# Swapping residues in an antibody Fv against ClpS

The target is the ATP-dependent Clp protease adapter protein ClpS.

Target sequence: MSESITTLPKKSRRLKEEEEQKTKRQPPYNVILLNDDDHTFEYVIFMLQKLFGHPPERGMQMAKEVHTTGRVIVMTTALELAELKRDQIHAFGPDPLIDRCKGSMSATIEPAPI

Starting Fv: VH: QVQLQESGPGLVKPSETLSLTCTVSGFSVINDLVHWVRQAPGKGLEWLGVIAARGFTVYNTPFTSRLTISVDTSKNQFSLKLSSVTAADTAVYYCARLPVRGPGHWGQGTLVTVSS VL: EIVLTQSPDFQSVTPKEKVTITCRASQSVYDDLHWYQQKPDQSPKLLIKHASELASGIPSRFSGSGSGTDFTLTINSLEAEDAATYYCQQSSSSLRTFGQGTKLEIK

This is the structural model for those sequences.
């Protein structure tokens, strides 16, 4: 970041340690599961248990929400872990119960409001 | 050559647990599903449940409180336990590969009689 | 639960004639509908998978058709060995279901 002490040490006191503050000030991120019609509720519940530790009853609630609204927040966490979890959803694989299912469900991440 | 073979006791007393094993060969359980199906004497086929190797299971609704299906991938072996049995649970029990995956191989079936 | 209803429950048919058996699903199962043959004291045998795909080793006199909710198993020119009970089964839902069966006799 800028080295220059342009005018105000008080303003610049915390803007200039930007790399440490950038890491400390990143907002939490929502991991969002997106609906598709090629995955069963049982697949969703199992995946959420394996990847996020959600108990089956909570996984069912989330599966119903994604089915009815098109999306559900499955986790809110730091950016790096949110990216890992999104990638784990994308790598989880097809629903073995459904022949027409070709691959994983889709997920996105977005900043969460505090 | 794909084979599935059911084994277990042919007679089980009422209120006890029916326990069966399905030993499979000729395919890897890691990439496939094993189903359990039963048929009461003179009746049609009744689907009980399915297991994928990662422990992902689905049970038919009437059996969710009494049925447990499990897998030991190191032994290529599947197990079925049905608790609190009655005479209505007397049937031939099959383990099978069904569509979606696999070309539809069935075990020979094993008769389990529930009687005092 | 997807209910599969077969028709007829029972049919007595003359050899060399055409036989049709129907299966109706309570909701769409797409083409995830399969047909089995079971002879007395034997395990079921897959005849048709995915509505119309003939299973390996099954004679060409067997065929299947349909999609969605209405499906048909056809046996062209019935043979004596075709006397059996026939079941449809769906795999569109995680909960698999079978039809109640159709018993076919030759006479």
């Amino acid at each position: 970041m800028s080295e220059s002490i342009t005018t105000l040490p008080k303003k610049s006191r915390r803007l200039k340690e930007e790399e440490e503050q950038k890491t400390k000030r990143q907002p939490p991120y929502n991991v969002i599961l997106l609906n598709d019609d090629d995955h069963t509720f049982e697949y969703v519940i199992f995946m959420l248990q394996k990847l996020f530790g959600h108990p089956p009853e909570r996984g069912m609630q989330m599966a119903k929400e994604v089915h009815t609204t098109g999306r559900v927040i499955v986790m809110t966490t730091a950016l790096e872990l949110a990216e890992l979890k999104r990638d784990q959803i994308h790598a989880f694989g097809p629903d073995p119960l459904i022949d027409r299912c070709k691959g994983s469900m889709s997920a996105t991440i977005e900043p969460a409001p505090i | 050559q794909v084979q599935l073979q059911e084994s277990g006791p042919g007679l089980v007393k009422p209120s006890e647990t029916l326990s069966l094993t399905c030993t499979v060969s000729g395919f890897s359980v890691i990439n496939d599903l094993v189903h359990w199906v039963r048929q009461a004497p003179g009746k049609g086929l009744e689907w009980l449940g399915v297991i994928a190797a990662r422990g992902f299971t689905v049970y038919n609704t009437p059996f969710t409180s009494r049925l447990t299906i499990s897998v030991d991938t190191s032994k290529n072996q599947f197990s079925l336990k049905l608790s609190s049995v009655t005479a209505a649970d007397t049937a031939v029990y099959y383990c099978a590969r069904l569509p979606v995956r696999g070309p539809g191989h069935w075990g020979q079936g094993t008769l389990v009689t529930v009687s005092s | 639960e997807i209910v599969l209803t077969q028709s007829p429950d029972f049919q007595s048919v003359t050899p060399k004639e055409k036989v049709t058996i129907t299966c109706r699903a309570s909701q769409s199962v797409y083409d995830d509908l399969h047909w089995y043959q079971q002879k007395p004291d034997q395990s079921p045998k897959l005849l048709i998978k995915h509505a119309s795909e003939l299973a390996s080793g099954i004679p060409s006199r067997f065929s299947g058709s349909g999609s969605g909710t209405d499906f048909t198993l056809t046996i062209n020119s019935l043979e004596a060995e075709d006397a059996a009970t026939y079941y449809c089964q769906q795999s569109s839902s995680s909960l698999r279901t079978f039809g109640q069966g159709t018993k076919l006799e030759i006479k």

All structures and binding changes here are computational predictions, and none has been checked by measurement.

## 1. HC Val100→Gly / LC Tyr30→Ser / LC Arg96→Trp

Together, these swaps are predicted to be damaging, so the starting Fv remains the template, the best design so far. (HC and LC mark the heavy and light chains, each numbered sequentially; residues without either label belong to ClpS.)

In the template, HC Val100 rests against Asp99, LC Tyr30 lies against Arg100, and LC Arg96 both touches Leu97 and hydrogen-bonds to its backbone. The variant cannot be placed reliably on ClpS, so we cannot tell which contacts survive or which swap is responsible.

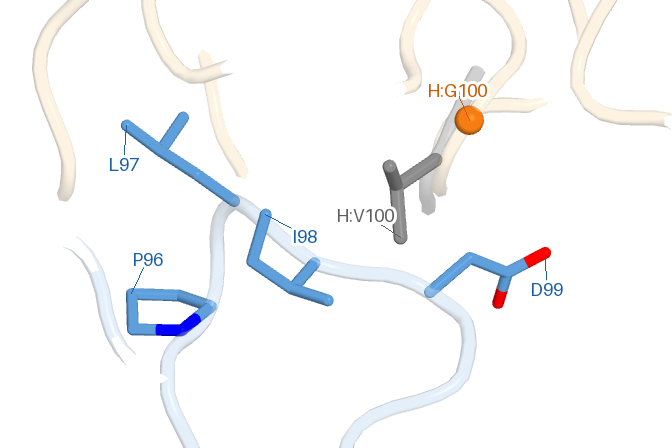
HC Val100→Gly beside ClpS Pro96, Leu97, Ile98 and Asp99, with the old side chain in gray, the new in orange and target residues in blue. Dashes in these pictures mark polar contacts in a single prediction; only those that persist from model to model count as bonds in the text.

## 2. HC Arg101→Gly / LC Arg96→Asn

This pair is computed to be unfavorable and is dropped. HC Arg101 only grazes Pro96 and Asp99 in the template, while LC Arg96 engages the Leu97 backbone. Asparagine may be too short for that job, and losing both arginines removes positive charge near an acidic loop. Both ideas are tentative, because the variant has no dependable binding geometry.

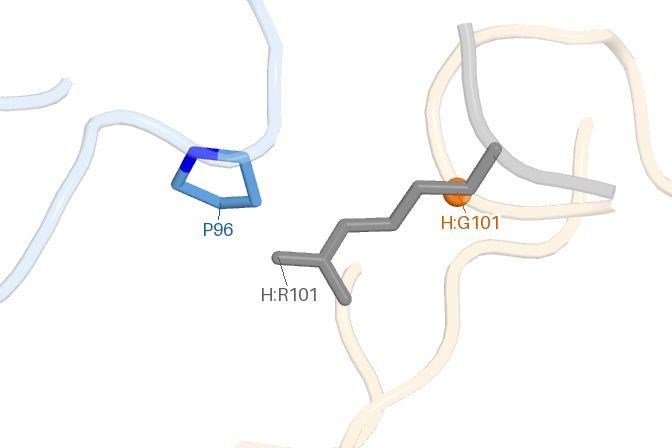
HC Arg101→Gly beside ClpS Pro96.

## 3. HC Arg54→Phe / LC His50→Glu

The combination is predicted to be tolerated, with no real gain, and the template stays. HC Phe54 settles against Phe46, which the arginine only brushed, and HC Arg101 gains hydrogen bonds to the Pro96 and Ile98 backbone. However, LC Glu50 replaces a hydrogen bond to Asp99 with a nearby negative charge. Better contacts on one side plausibly cancel repulsion on the other.

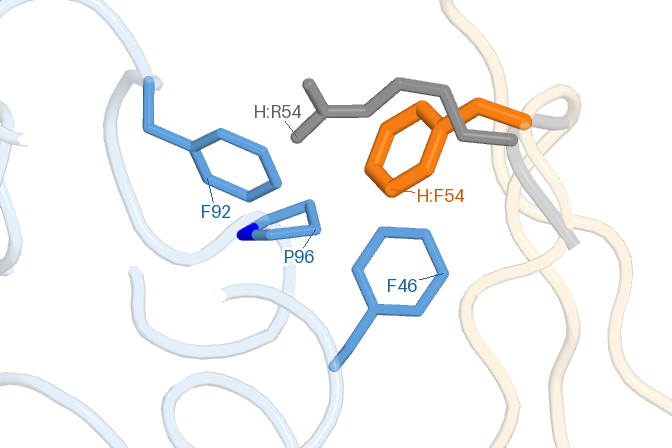
HC Arg54→Phe with ClpS Phe46, Phe92 and Pro96.

## 4. HC Leu33→Tyr / LC His50→Asn

The modelled interface deteriorates with these swaps, and neither is kept. HC Leu33 normally makes nonpolar contact with Pro96 and Leu97, and LC His50 hydrogen-bonds to Asp99. Tyrosine could crowd the loop, and asparagine could fall short of the aspartate, but the variant's placement is too uncertain to confirm either.

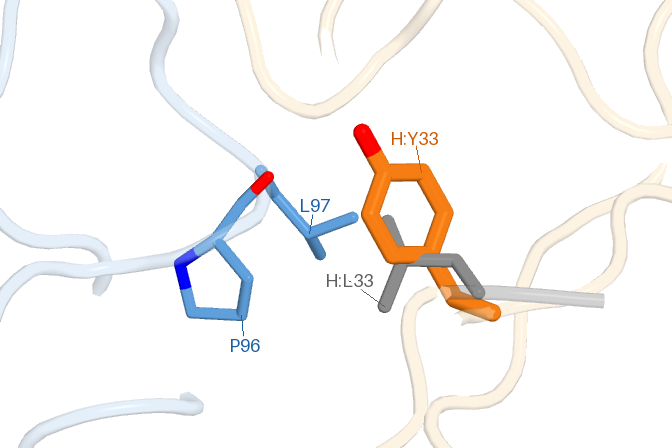
HC Leu33→Tyr with ClpS Pro96 and Leu97.

## 5. HC Val100→Gly / LC Tyr30→Ser / LC Asp32→Asn

Predicted binding is essentially unchanged by this set, so the template stands. Arg100 loses its contact with LC Tyr30 and its salt bridge to LC Asp32, but pairs with LC Asp31 and LC Glu53 instead. HC Gly100 trades valine's packing against Asp99 for a hydrogen bond between the two backbones. Neighboring acids seem able to cover for the original partners of the flexible Arg100.

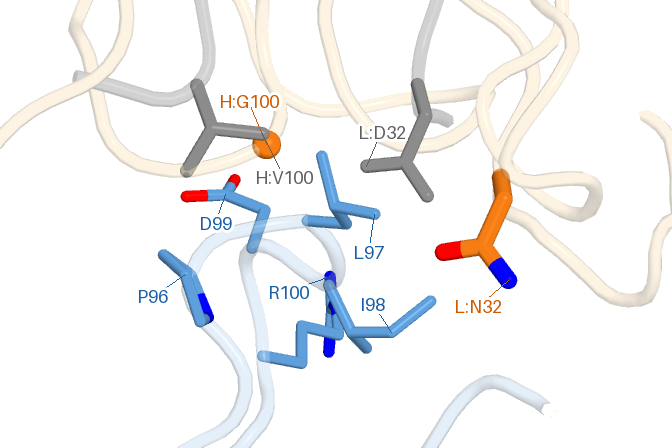
HC Val100→Gly and LC Asp32→Asn with ClpS Pro96 through Arg100.

## 6. HC Val100→Gly / LC Ser93→Gly

With these glycines the modelled interface improves greatly, and the variant becomes the template. Neither does much directly: HC Gly100 keeps only a faint contact with Asp99, and LC Gly93 skims Thr40, Leu97 and Ile98, where serine had no lasting contact.

The notable change is at HC Arg101, which now hydrogen-bonds to the backbone of Asp95, Ile98 and Cys101. Glycine's small size and flexibility may let the antibody loops settle so that this arginine can reach. HC Gly100 brought no net gain in the combinations of variants 1 and 5, and LC Gly93 is not tested alone, so the credit goes to the pair.

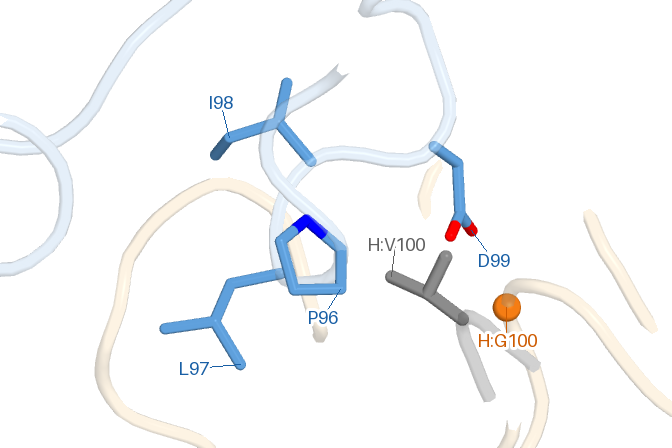
HC Val100→Gly with ClpS Pro96 through Asp99.

## 7. HC Gly100→Val / LC Arg96→Lys

Restoring valine while introducing lysine is computed to be unfavorable, and the template is retained. HC Val100 now leans on Leu97, and LC Lys96 preserves the hydrogen bond to that residue's backbone, so the contacts show no obvious loss. Valine may undo a fit that glycine allowed, or lysine may be a poor substitute for arginine's broad, flat tip.

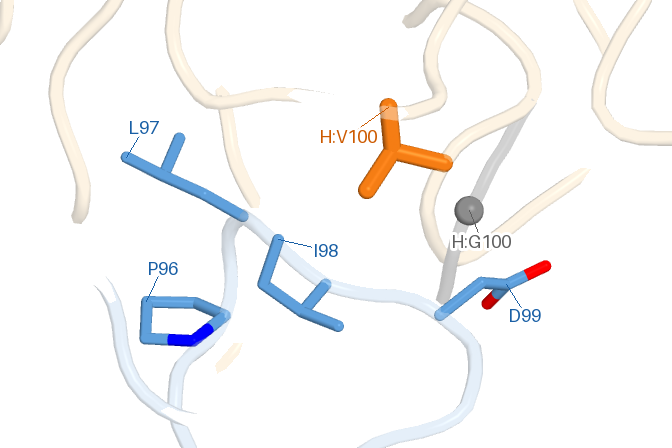
HC Gly100→Val with ClpS Pro96 through Asp99.

## 8. HC Phe56→Thr / LC Tyr30→Phe

These swaps are predicted to be severely damaging and are discarded. In the template, HC Phe56 nestles among Glu42, Tyr43, Phe46, Pro96 and Leu97, bridging a helix and a loop. A small, polar threonine is unlikely to fill that space. LC Phe30 retains the ring that lay against Arg100, making the HC swap the likelier culprit, although it is not isolated and no reliable complex emerges.

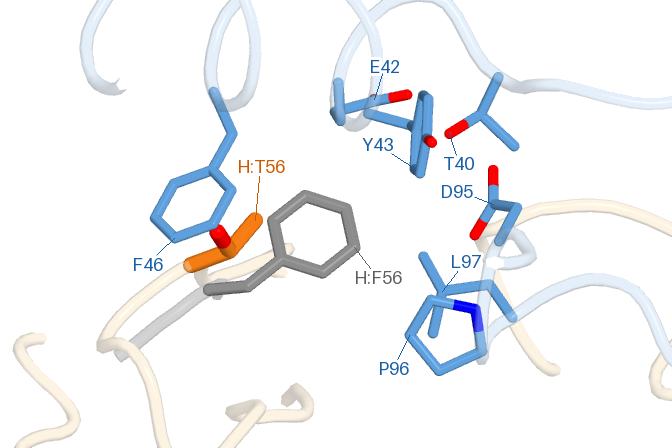
HC Phe56→Thr, overlaid on the earlier design's pose, with ClpS residues including Glu42, Tyr43, Phe46, Pro96 and Leu97.

## 9. HC Thr57→Ile / HC Val58→Glu

Here the modelled interface deteriorates sharply, leaving the template as it was. HC position 57 makes no sustained contact before or after. HC Val58, though, sits against Glu42 and Leu97, and its replacement keeps the Leu97 contact while bringing a carboxylate close to Glu42.

LC Ser94 also loses its hydrogen bond to Glu42 and its contact with Thr40. New contacts from LC Asp32 and LC Ser91 to Asp99 do not compensate. Repulsion at Glu42 is the most plausible cause.

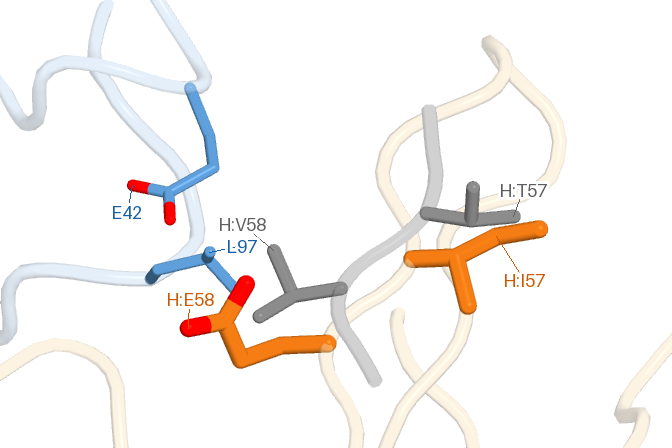
HC Val58→Glu and HC Thr57→Ile with ClpS Glu42 and Leu97.

## 10. HC Arg54→Ile

This single swap is computed to be neutral and is not adopted. Arginine's hydrogen bond to the Phe92 backbone gives way to isoleucine packing against Phe46 and Pro96. Along with variant 3, this suggests that polar and nonpolar contacts are roughly interchangeable at this position.

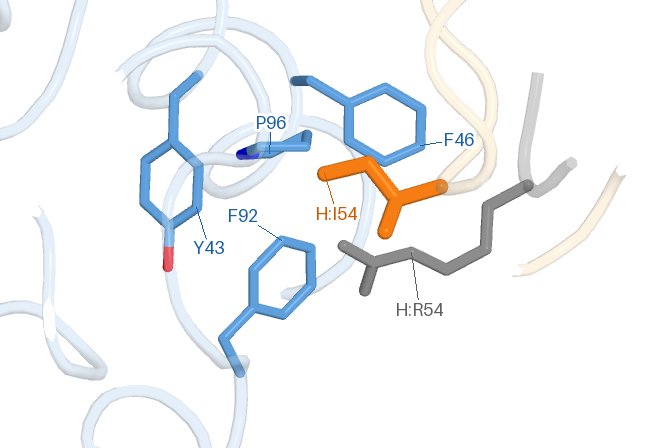
HC Arg54→Ile with ClpS Tyr43, Phe46, Phe92 and Pro96.

## 11. HC Ala52→Asp

Aspartate here is predicted to be advantageous and joins the template. The alanine had no consistent contact, and HC Asp52 only just reaches Pro96. Elsewhere, HC Arg54 comes to rest against Phe46, while LC Asp32 loses its salt bridge to Arg100.

The aspartate may help organize its own loop, though the contacts do not establish that. As in variant 5, the LC Asp32 salt bridge looks dispensable.

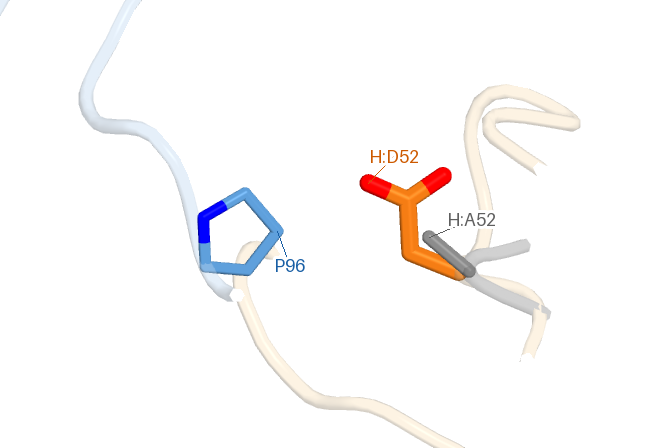
HC Ala52→Asp beside ClpS Pro96.

## 12. LC Arg96→Trp

On its own, this swap is computed to be unfavorable, so arginine stays. Tryptophan retains both the packing against Leu97 and the hydrogen bond to its backbone, and HC Val58 even gains contact with Leu97. The contacts therefore leave the result unexplained.

Losing positive charge near the acidic loop could matter. Yet variant 7, with lysine and a second swap, also fell behind, so arginine's shape may count too.

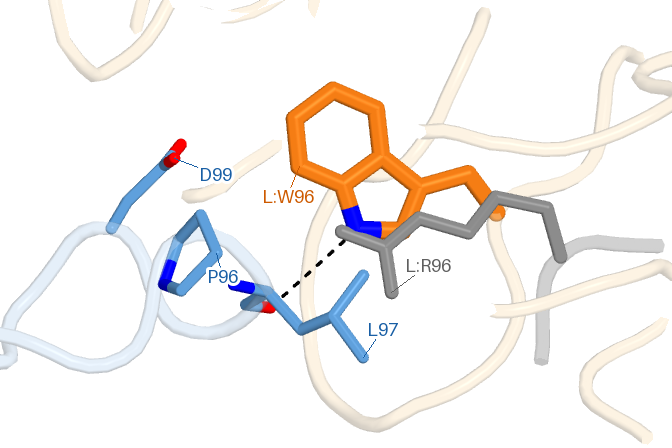
LC Arg96→Trp with ClpS Pro96, Leu97 and Asp99.

## 13. HC Ile30→Asp / HC Gly55→Glu

The modelled interface improves with these acids, and both are carried forward. HC position 30 stays out of regular contact with ClpS. HC Glu55 keeps glycine's glancing contact with Phe46 and also approaches Lys50.

Attraction to that lysine is a reasonable guess, and it contrasts with variant 9, where a new glutamate faced another acid. Still, the contact is marginal and the two swaps cannot be separated.

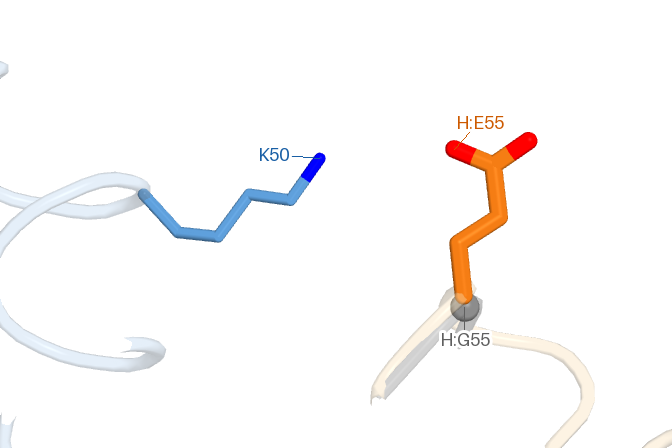
HC Gly55→Glu beside ClpS Lys50.

## 14. HC Val29→His

Histidine is predicted to be tolerated without benefit, and the template keeps valine. Neither residue makes a persistent contact with ClpS, which fits the lack of change.

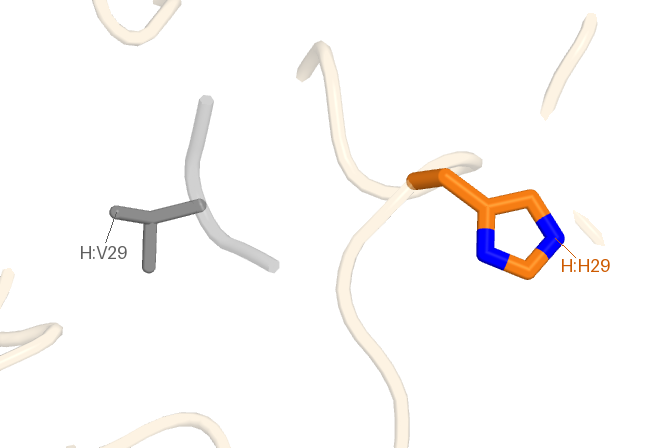
HC Val29→His, with the old binder overlaid on the new pose and no ClpS residue near enough to draw.

## 15. HC Phe56→Leu / LC Ser92→Tyr

This pairing is predicted to be damaging and is set aside. HC Leu56 still meets Phe46 and Pro96 but gives up Glu42, Tyr43 and Leu97. LC Tyr92 loses serine's light contacts with Ile98 and Arg100.

Neighbors gain some ground: HC Asp52 packs against Pro96, HC Val58 against Leu97, and HC Arg54 hydrogen-bonds to the Pro94 backbone. That is not enough. Read with variant 8, this suggests HC position 56 needs a broad ring as well as hydrophobicity, although both variants carry a second swap.

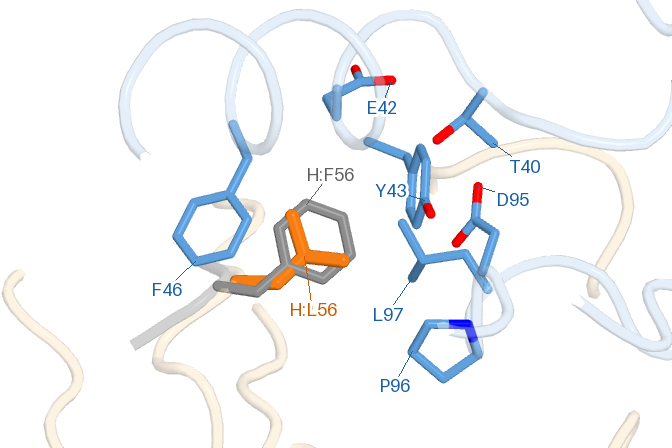
HC Phe56→Leu with ClpS residues including Glu42, Tyr43, Phe46, Pro96 and Leu97.

## 16. HC Val29→His / HC Ala53→Arg / HC Thr57→Ile

The trio is computed to be favorable and becomes the template. None of these positions holds a stable contact with ClpS before or after. HC Asn31 gains packing against Pro96, as does LC Arg96 against Leu97, while HC Arg54 and HC Arg101 lose hydrogen bonds to the backbones of Phe92 and Pro96, respectively.

An indirect adjustment of the loops is possible, but the contacts give no clear explanation. HC His29 was neutral alone, which points to the other swaps or the combination.

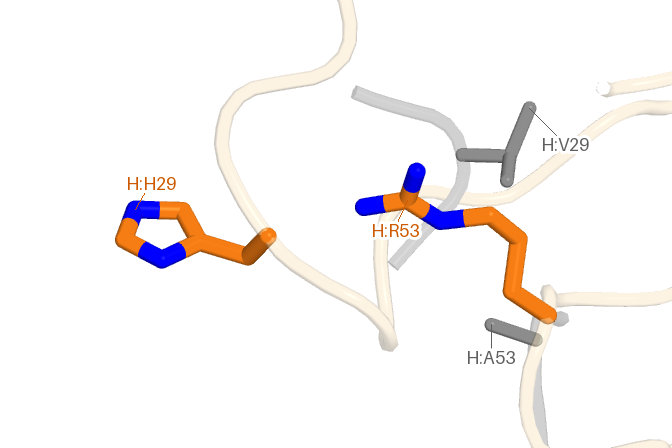
HC Val29→His and HC Ala53→Arg, with the old binder overlaid on the new pose and no ClpS residue near enough to draw.

## The resulting design and what ClpS wants

Variant 16 is the best overall, with a confidently modelled interface and much better predicted binding than the start. It carries HC Val29→His / Ile30→Asp / Ala52→Asp / Ala53→Arg / Gly55→Glu / Thr57→Ile / Val100→Gly, plus LC Ser93→Gly.

Final Fv: VH: QVQLQESGPGLVKPSETLSLTCTVSGFSHDNDLVHWVRQAPGKGLEWLGVIDRREFIVYNTPFTSRLTISVDTSKNQFSLKLSSVTAADTAVYYCARLPGRGPGHWGQGTLVTVSS VL: EIVLTQSPDFQSVTPKEKVTITCRASQSVYDDLHWYQQKPDQSPKLLIKHASELASGIPSRFSGSGSGTDFTLTINSLEAEDAATYYCQQSSGSLRTFGQGTKLEIK

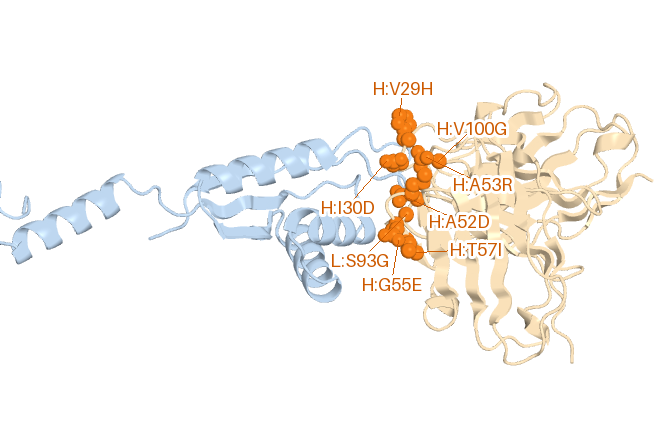
The final complex, with ClpS in pale blue, the Fv in pale orange and side chains that differ from the start as orange spheres.

The predictions favor a binder that covers Pro96, Leu97 and the adjacent helix with nonpolar side chains. That means an aromatic ring at HC Phe56, supported by the compact HC Leu33 and HC Val58. HC position 54, beside Phe46, is more permissive.

Around this core, they favor arginines that reach the target loop's backbone: LC Arg96 at Leu97, and HC Arg101 at Ile98 and Cys101. Glycines at HC 100 and LC 93 together appear to help that fit. The target's acids suit hydrogen-bond donors, with LC His50 at Asp99 and LC Ser94 at Glu42, whereas the original contacts to Arg100 seem optional.

On this evidence, avoid shrinking HC Phe56, replacing LC Arg96, or placing a negative charge against Glu42 and probably Asp99.